# Fitting a nanobody to the helices and tail of ImmR

This site on ImmR, a helix-turn-helix transcriptional regulator from Bacteroidota, mixes hydrophobic helical surface with charged side chains and exposed loop backbone. A nanobody has to cover the greasy parts without leaving polar groups buried and unpaired.

The target, possibly one domain of the protein: METQALKELGRIIREKREEKGLTQIEVADKAELDRNYIGMVERGERNPSYLSLIKIAKGLNITVDQLIKP

The starting nanobody: QVQLVESVGGLVQPGDSLRLSCAASGPTSSIKGVAWFRQVPGKEREFVSHITRNGLRIYADSVEGRFTISRDSAKRTVYLQMNTLAPEDTAAYYCAAITGGYRYLFEPIGYDSWGQGTLVTVSS

This is the structural model for those sequences.
Amino acid sequence: METQALKELGRIIREKREEKGLTQIEVADKAELDRNYIGMVERGERNPSYLSLIKIAKGLNITVDQLIKP
Amino acid sequence: QVQLVESVGGLVQPGDSLRLSCAASGPTSSIKGVAWFRQVPGKEREFVSHITRNGLRIYADSVEGRFTISRDSAKRTVYLQMNTLAPEDTAAYYCAAITGGYRYLFEPIGYDSWGQGTLVTVSS
């Protein structure tokens, strides 16, 4: 159940990143997160905290509500 | 209108655990997400945790690893399991729901239904 939700979150993050033409490293650098972190999140291997989600959204220049669906 | 009722909080010792519940009634199918916030007197309500309709669980960094949000859909109830409680966790705890636009998940302004609040005191 939660694993499926983490995979869906990762899929959305990858989609938004690819739409912006950014690499995982570029997003991590802009978000001030570890360079491997974006890849781990995109694969559903990490559950980002609320601050990490805010940082990822800022690194993608989108709002956090575009990453998290009801 | 969705109505939310929190369980009674309590007075506990450092290191103790406590579980809060938030029972929802009314048109609960309109709920898009549920969160817990907490408020220390004289401060703004601060985000604690959120659970999405599809089960994604989001935590404030200060509680991650100690608190767990969960849901029992059959009972229309969301829980907050609080482990390893410390004096800084002392606050009024509120559950809140989003039934309108799904925005501002980490801010009180994003929530249109609120419980009455319940006091959790961790002795120092």

Numbering runs sequentially along each chain, not by an antibody scheme. All structures here are predicted, and every outcome is computed from the interface rather than measured.

At the outset, the binder's CDR2 sets Leu56 and Ile58 against hydrophobic target residues and makes backbone hydrogen bonds to target Asn47 and Tyr50. CDR3 brings Tyr102, Leu105 and Phe106 to the surface running from target Tyr50 to the tail, Ile68 through Pro70. Framework Phe47 and Asp61 and CDR1 Lys32 complete the footprint.

## 1. Leu56 to Ile, Tyr102 to Thr, Phe106 to Thr

Against the starting design, the predicted binding outcome for this mutant is a large loss. Originally, binder Leu56 lies against target Ala5, Leu9 and Ile68, Tyr102 covers the target's tail, and Phe106 meets target Tyr50, Ile54 and Val64. The mutant cannot be placed reliably. Losing two rings probably strips away hydrophobic cover, but the blame cannot be apportioned here.

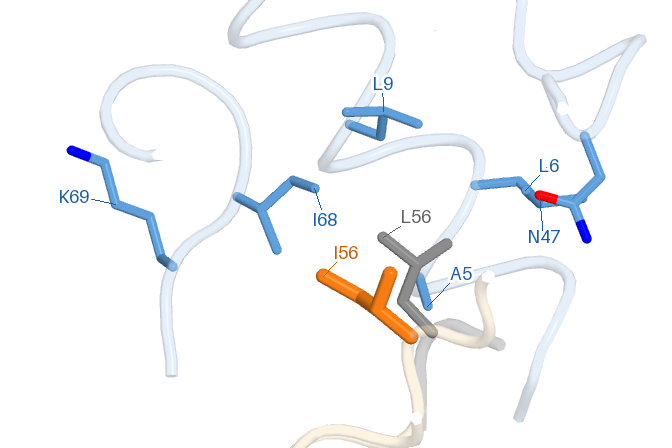
Leu56 to Ile is overlaid on the earlier pose near target Ala5, Leu9 and Ile68, with the old side chain gray, the new orange and target residues blue. Dashes in these pictures mark polar contacts in a single prediction; some don't hold up in repeat predictions, and the text doesn't count them.

## 2. Pro108 to Val

Should the binder carry Pro108 to Val, its affinity is expected to rise. Neither residue makes lasting contact with the target from this CDR3 position, so the contacts offer no explanation. Releasing proline's backbone constraint may let the loop settle differently. This becomes the working design.

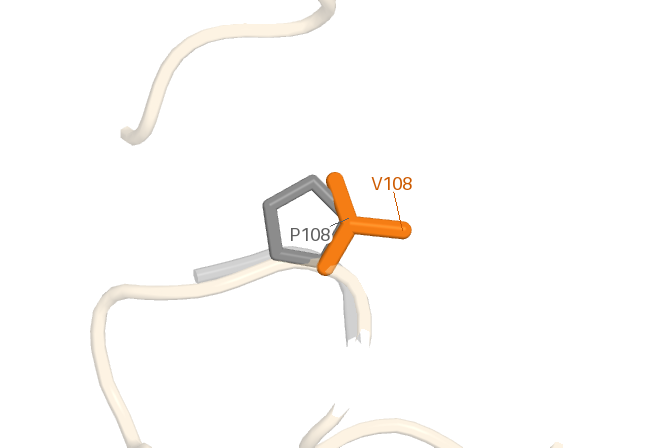
Pro108 to Val is shown with no target residue near enough to draw.

## 3. Gly55 to Leu, Tyr59 to His, Leu105 to Phe

With these three substitutions, the binder is predicted to grip the target about the same. Phe105 extends leucine's contact with target Ile68 to Val64 and Asp65, and binder Arg53 reaches target Pro70. In CDR2, His59 keeps the main-chain hydrogen bond with target Tyr50, while Leu55, like glycine, only grazes target Ala5. The effects may be small or may cancel, and none of the three is carried forward.

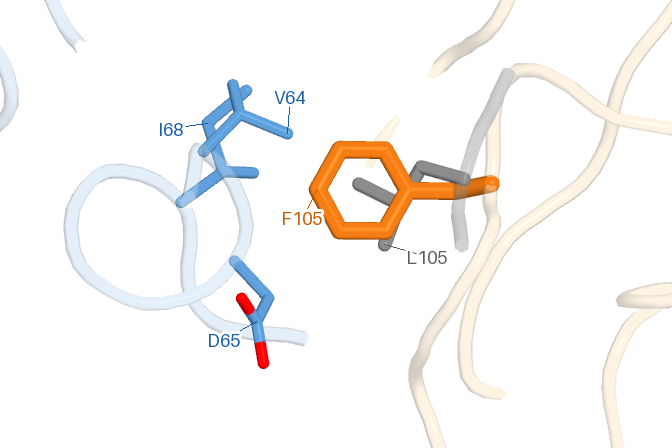
Leu105 to Phe appears beside target Val64, Asp65 and Ile68.

## 4. Phe106 to Val

The takeaway for Phe106 to Val is that predicted binding deteriorates sharply. In the working design this CDR3 ring rests against target Tyr50 and Val64; with valine, no dependable complex emerges. Valine is hydrophobic too, but probably too short to span those side chains. Phe106 stays.

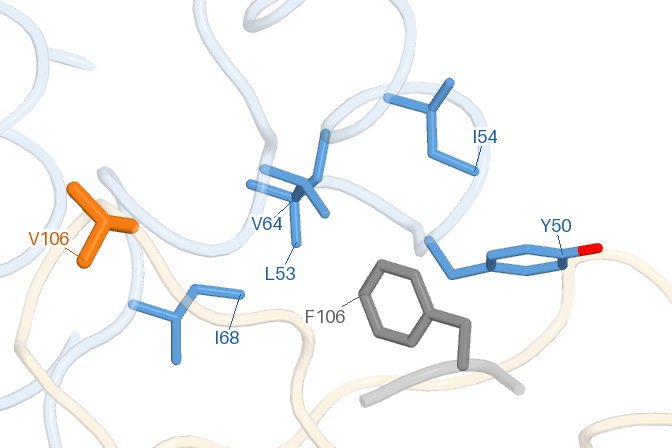
Phe106 to Val is overlaid on the earlier pose near target Tyr50, Val64 and Ile68.

## 5. Asn54 to Thr

Compared with the working design, the computed outcome for Asn54 to Thr is a loss. This CDR2 asparagine brushes target Ala5 and Glu8, whereas threonine brushes Ala5 and Pro70. Such faint contacts hardly explain the result, though a beta-branched residue may suit the loop less well. Asn54 is retained.

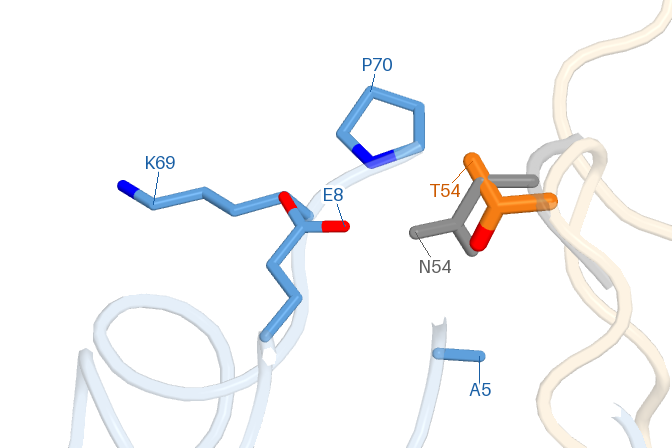
Asn54 to Thr is shown with target Ala5, Glu8, Lys69 and Pro70.

## 6. Ile58 to Gln

If the binder carries Ile58 to Gln, its predicted affinity falls steeply. The CDR2 isoleucine nestles against target Tyr50 and Leu53, and the mutant has no convincing bound arrangement. An amide in this greasy spot would presumably shed water without finding replacement hydrogen bonds. Ile58 stays.

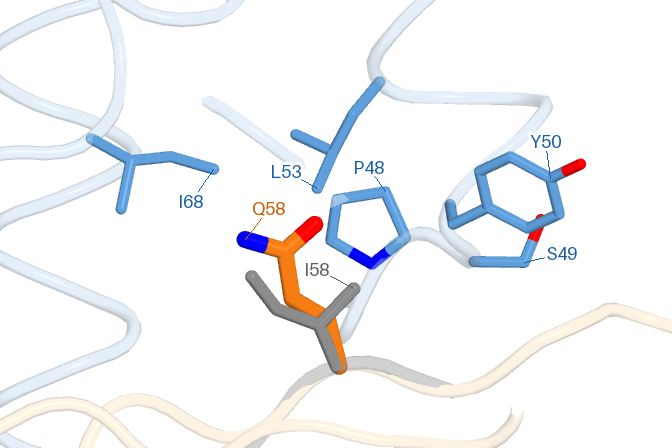
Ile58 to Gln is overlaid on the earlier pose beside target Tyr50, Leu53 and Ile68.

## 7. Leu56 to Phe

With Leu56 to Phe, the modelled binder grips the target far worse. Leucine fits against target Ala5, Leu9 and Ile68, while phenylalanine leaves the binding mode uncertain. Both are hydrophobic, so the likely difficulty is fitting a broad, rigid ring between the target's first helix and its tail. The substitution is dropped.

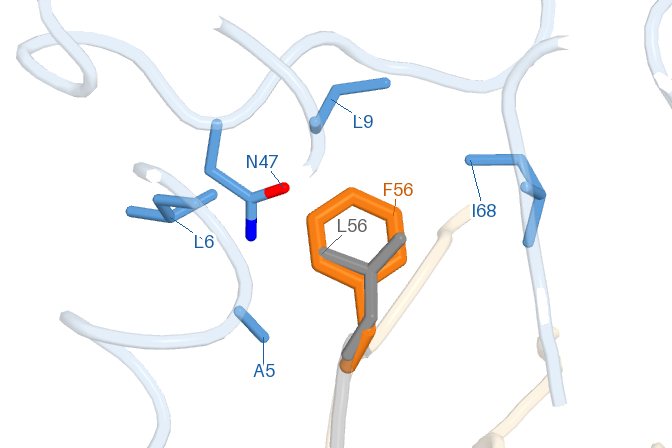
Leu56 to Phe appears among target Ala5, Leu6, Leu9 and Ile68.

## 8. Tyr104 to Arg

For Tyr104 to Arg, the upshot is that predicted binding improves. Tyrosine's backbone hydrogen-bonds to target Asp65, whereas arginine only skims that residue. Its positive charge may suit the nearby carboxylate, but no salt bridge appears.

The neighbours change more. Binder Leu105 now supplies the backbone bond to Asp65, Thr52 meets target Pro70, and Arg53 bonds to that proline backbone to backbone. Meanwhile binder Tyr102 leaves target Ile68 and Lys69. The gain may come from this resettling around the tail. Arg104 joins Val108 in the working design.

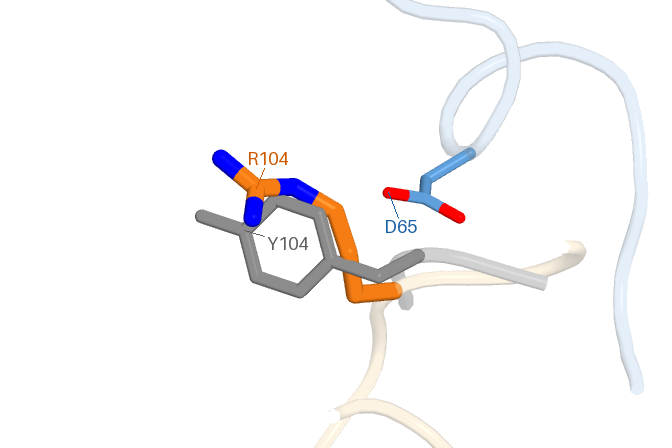
Tyr104 to Arg is shown beside target Asp65.

## 9. Leu56 to Ile

Relative to the updated working design, Leu56 to Ile is a predicted loss. Leucine now touches target Ala5, Leu6, Leu9 and Ile68, and isoleucine misses Leu6. New contacts from binder Thr52 to target Ile68 and binder Phe106 to target Leu53 apparently do not compensate. Together with the phenylalanine result, this suggests a recess that selects for shape, down to where the side chain branches. Leu56 stays.

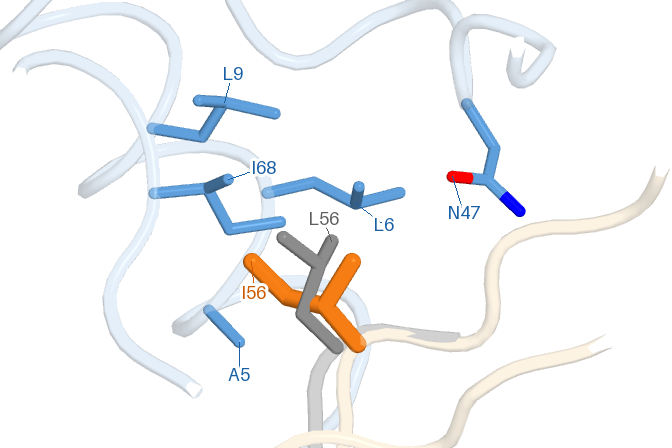
Leu56 to Ile appears among target Ala5, Leu6, Leu9 and Ile68.

## 10. Tyr102 to Gly

Should the binder carry Tyr102 to Gly, its affinity is predicted to fall. By now the tyrosine has no persistent target contact, and glycine merely grazes target Pro70. However, the backbone bond from binder Leu105 to target Asp65 disappears. Glycine may loosen CDR3, which would let a residue matter without touching the target itself. Tyr102 is kept.

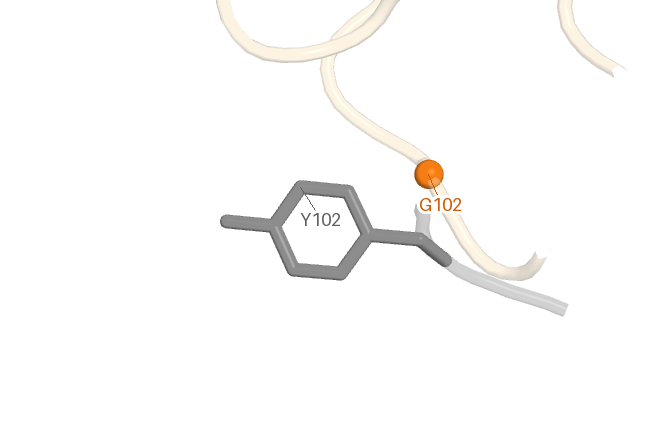
Tyr102 to Gly is shown with no target residue within drawing range.

## 11. Arg53 to Lys

With Arg53 to Lys, the binder's computed grip is about the same. Either CDR2 residue hydrogen-bonds to target Pro70 through the main chain. Preserving both that bond and the positive charge plausibly makes the exchange neutral. The working design keeps arginine.

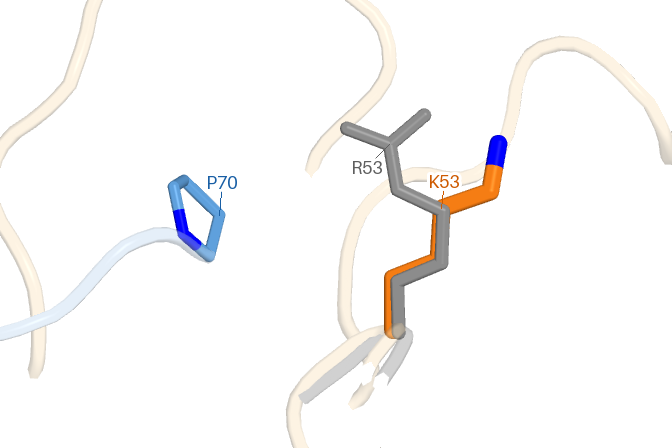
Arg53 to Lys is shown next to target Pro70.

## 12. Thr52 to Leu, Leu105 to Phe, Val108 to Pro

The takeaway for this combination is that predicted binding improves greatly. Phe105 keeps the backbone bond to target Asp65 and the contacts with Ile68 and Pro70, and now also lies against Asp65. Leu52 offers target Pro70 a greasier partner than threonine did. The restored Pro108 makes no lasting target contact.

Binder Arg53 loses its bond to the tail, but binder Asn54 now rests on target Pro70 and hydrogen-bonds to the backbone of Lys69. Framework Glu64 also meets target Ser49. The larger side chains probably enclose the tail more snugly, although this mutant alone cannot assign credit. All three substitutions enter the working design.

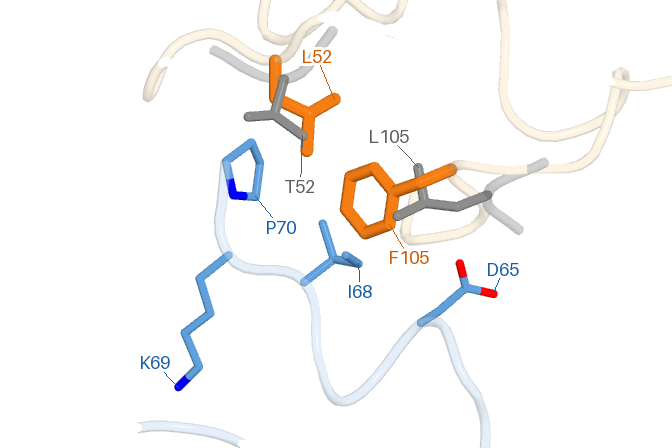
Leu105 to Phe and Thr52 to Leu appear with target Asp65, Ile68, Lys69 and Pro70.

## 13. Phe105 to Leu

Against the new working design, the modelled outcome for Phe105 to Leu is a loss. Leucine retains the backbone bond to target Asp65 and touches Ile68 and Pro70, but no longer lies against Asp65. Binder Asn54 releases the tail, although Leu56 regains target Ile68. This reversal isolates a benefit of the ring in this setting, one that was not evident alongside the different substitutions of mutant 3. Phe105 stays.

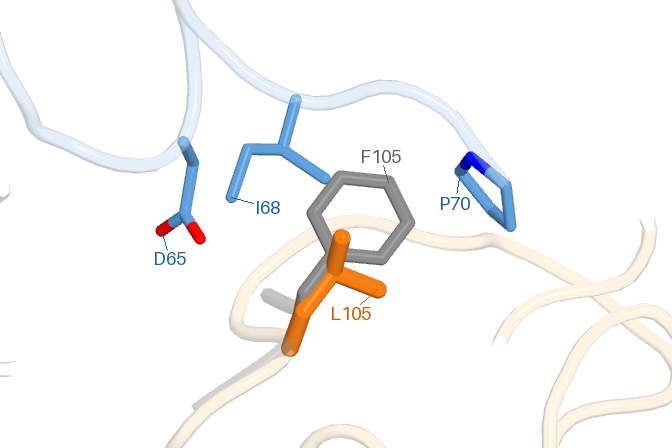
Phe105 to Leu is shown against target Asp65, Ile68 and Pro70.

## 14. Arg57 to Met, Arg104 to Leu, Phe105 to Thr

If the binder carries these substitutions, its expected affinity falls. Met57 preserves the CDR2 backbone bond to target Asn47 and adds contact with target Met1. Leu104, like arginine, skims target Asp65. Thr105 still meets target Ile68 and Pro70 but loses both packing and hydrogen bonding to Asp65, and binder Asn54 again lets go.

Binder Glu107 no longer sits close to the like-charged Asp65, yet that relief seems insufficient. Losing the ring probably contributes, and the mutant is set aside.

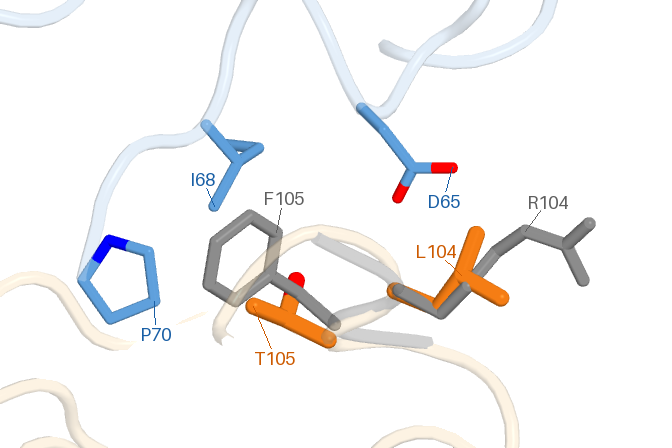
Phe105 to Thr and Arg104 to Leu appear near target Asp65, Ile68 and Pro70.

## 15. Arg104 to Asn, Phe105 to Leu, Pro108 to Val

With this trio, the binder is predicted to grip far worse. Asn104 brushes target Val64 instead of Asp65, and Leu105 lies along the tail without the backbone bond to Asp65. Binder Leu52 and Asn54 lose their hold on the tail as Tyr102 returns to it. The loss exceeds that from Leu105 alone, suggesting that one or both companions add to it, even though Val108 helped earlier. The working design stands.

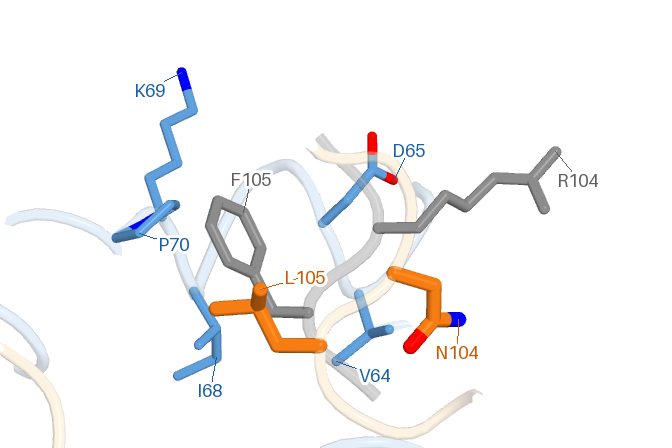
Phe105 to Leu and Arg104 to Asn are shown with target Val64, Asp65, Ile68, Lys69 and Pro70.

## 16. Gly55 to Tyr, Tyr59 to Leu, Phe105 to Gln

For these substitutions, the upshot is that computed binding deteriorates severely. Tyr55 reaches target Met1, where glycine only grazed Glu2 and Ala5, and Leu59 preserves the main-chain bond with target Tyr50. Gln105 hydrogen-bonds to target Asp65 and the backbone of Ile68, but of the ring's packing partners it keeps only Ile68.

Elsewhere, binder Leu56 and Tyr102 gain tail contacts, Arg104 gains a backbone bond to target Asp65, and Glu107 no longer crowds that charge. These apparent gains leave the loss poorly explained. Polar bonds may be a weak replacement for the ring, but the CDR2 changes could also be responsible. None is kept.

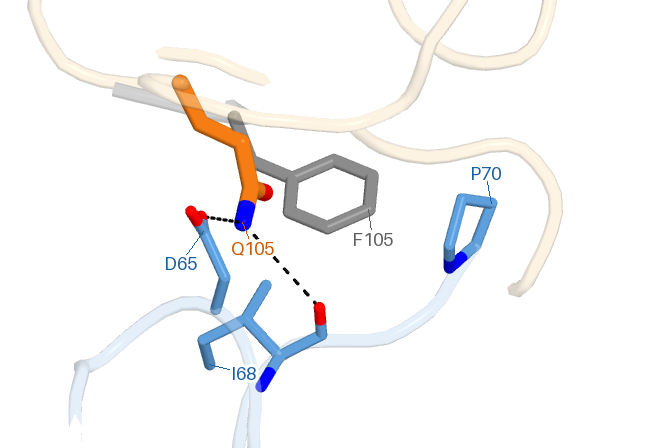
Phe105 to Gln appears beside target Asp65, Ile68 and Pro70.

## The resulting design and what ImmR asks of a binder

Mutant 12 is the best overall, with a confidently modelled interface and predicted binding far better than the start. Its net substitutions are Thr52 to Leu, Tyr104 to Arg and Leu105 to Phe.

Its sequence: QVQLVESVGGLVQPGDSLRLSCAASGPTSSIKGVAWFRQVPGKEREFVSHILRNGLRIYADSVEGRFTISRDSAKRTVYLQMNTLAPEDTAAYYCAAITGGYRRFFEPIGYDSWGQGTLVTVSS

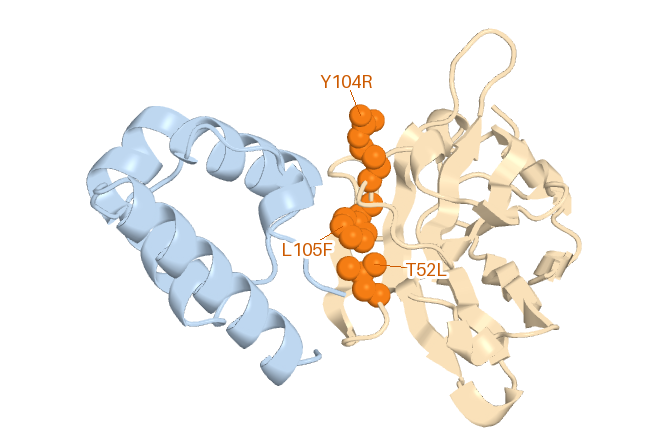
The final complex shows the target in pale blue and the binder in pale orange, with side chains changed from the start as orange spheres.

The predictions favor closely fitted hydrophobic side chains at the centre: binder Leu56 against the target's first helix, Ile58 against target Tyr50 and Leu53, and Phe106 across target Tyr50, Val64 and Ile68. At the tail they favor Phe105, accompanied by Asn54 and by Leu52, whose separate contribution is untested. Arginine is preferred to tyrosine at binder position 104, perhaps indirectly.

Backbone hydrogen bonds from binder positions 57, 59 and 105 to target Asn47, Tyr50 and Asp65 frame this packing, alongside framework Asp61 at target Ser49 and Leu51. In the binder, the predictions argue against a ring or beta branching at 56, a polar amide at 58, smaller residues at 105 or 106, threonine at 54 and glycine at 102. They favor preserving hydrophobic fit and the loops that support it over simply adding contacts.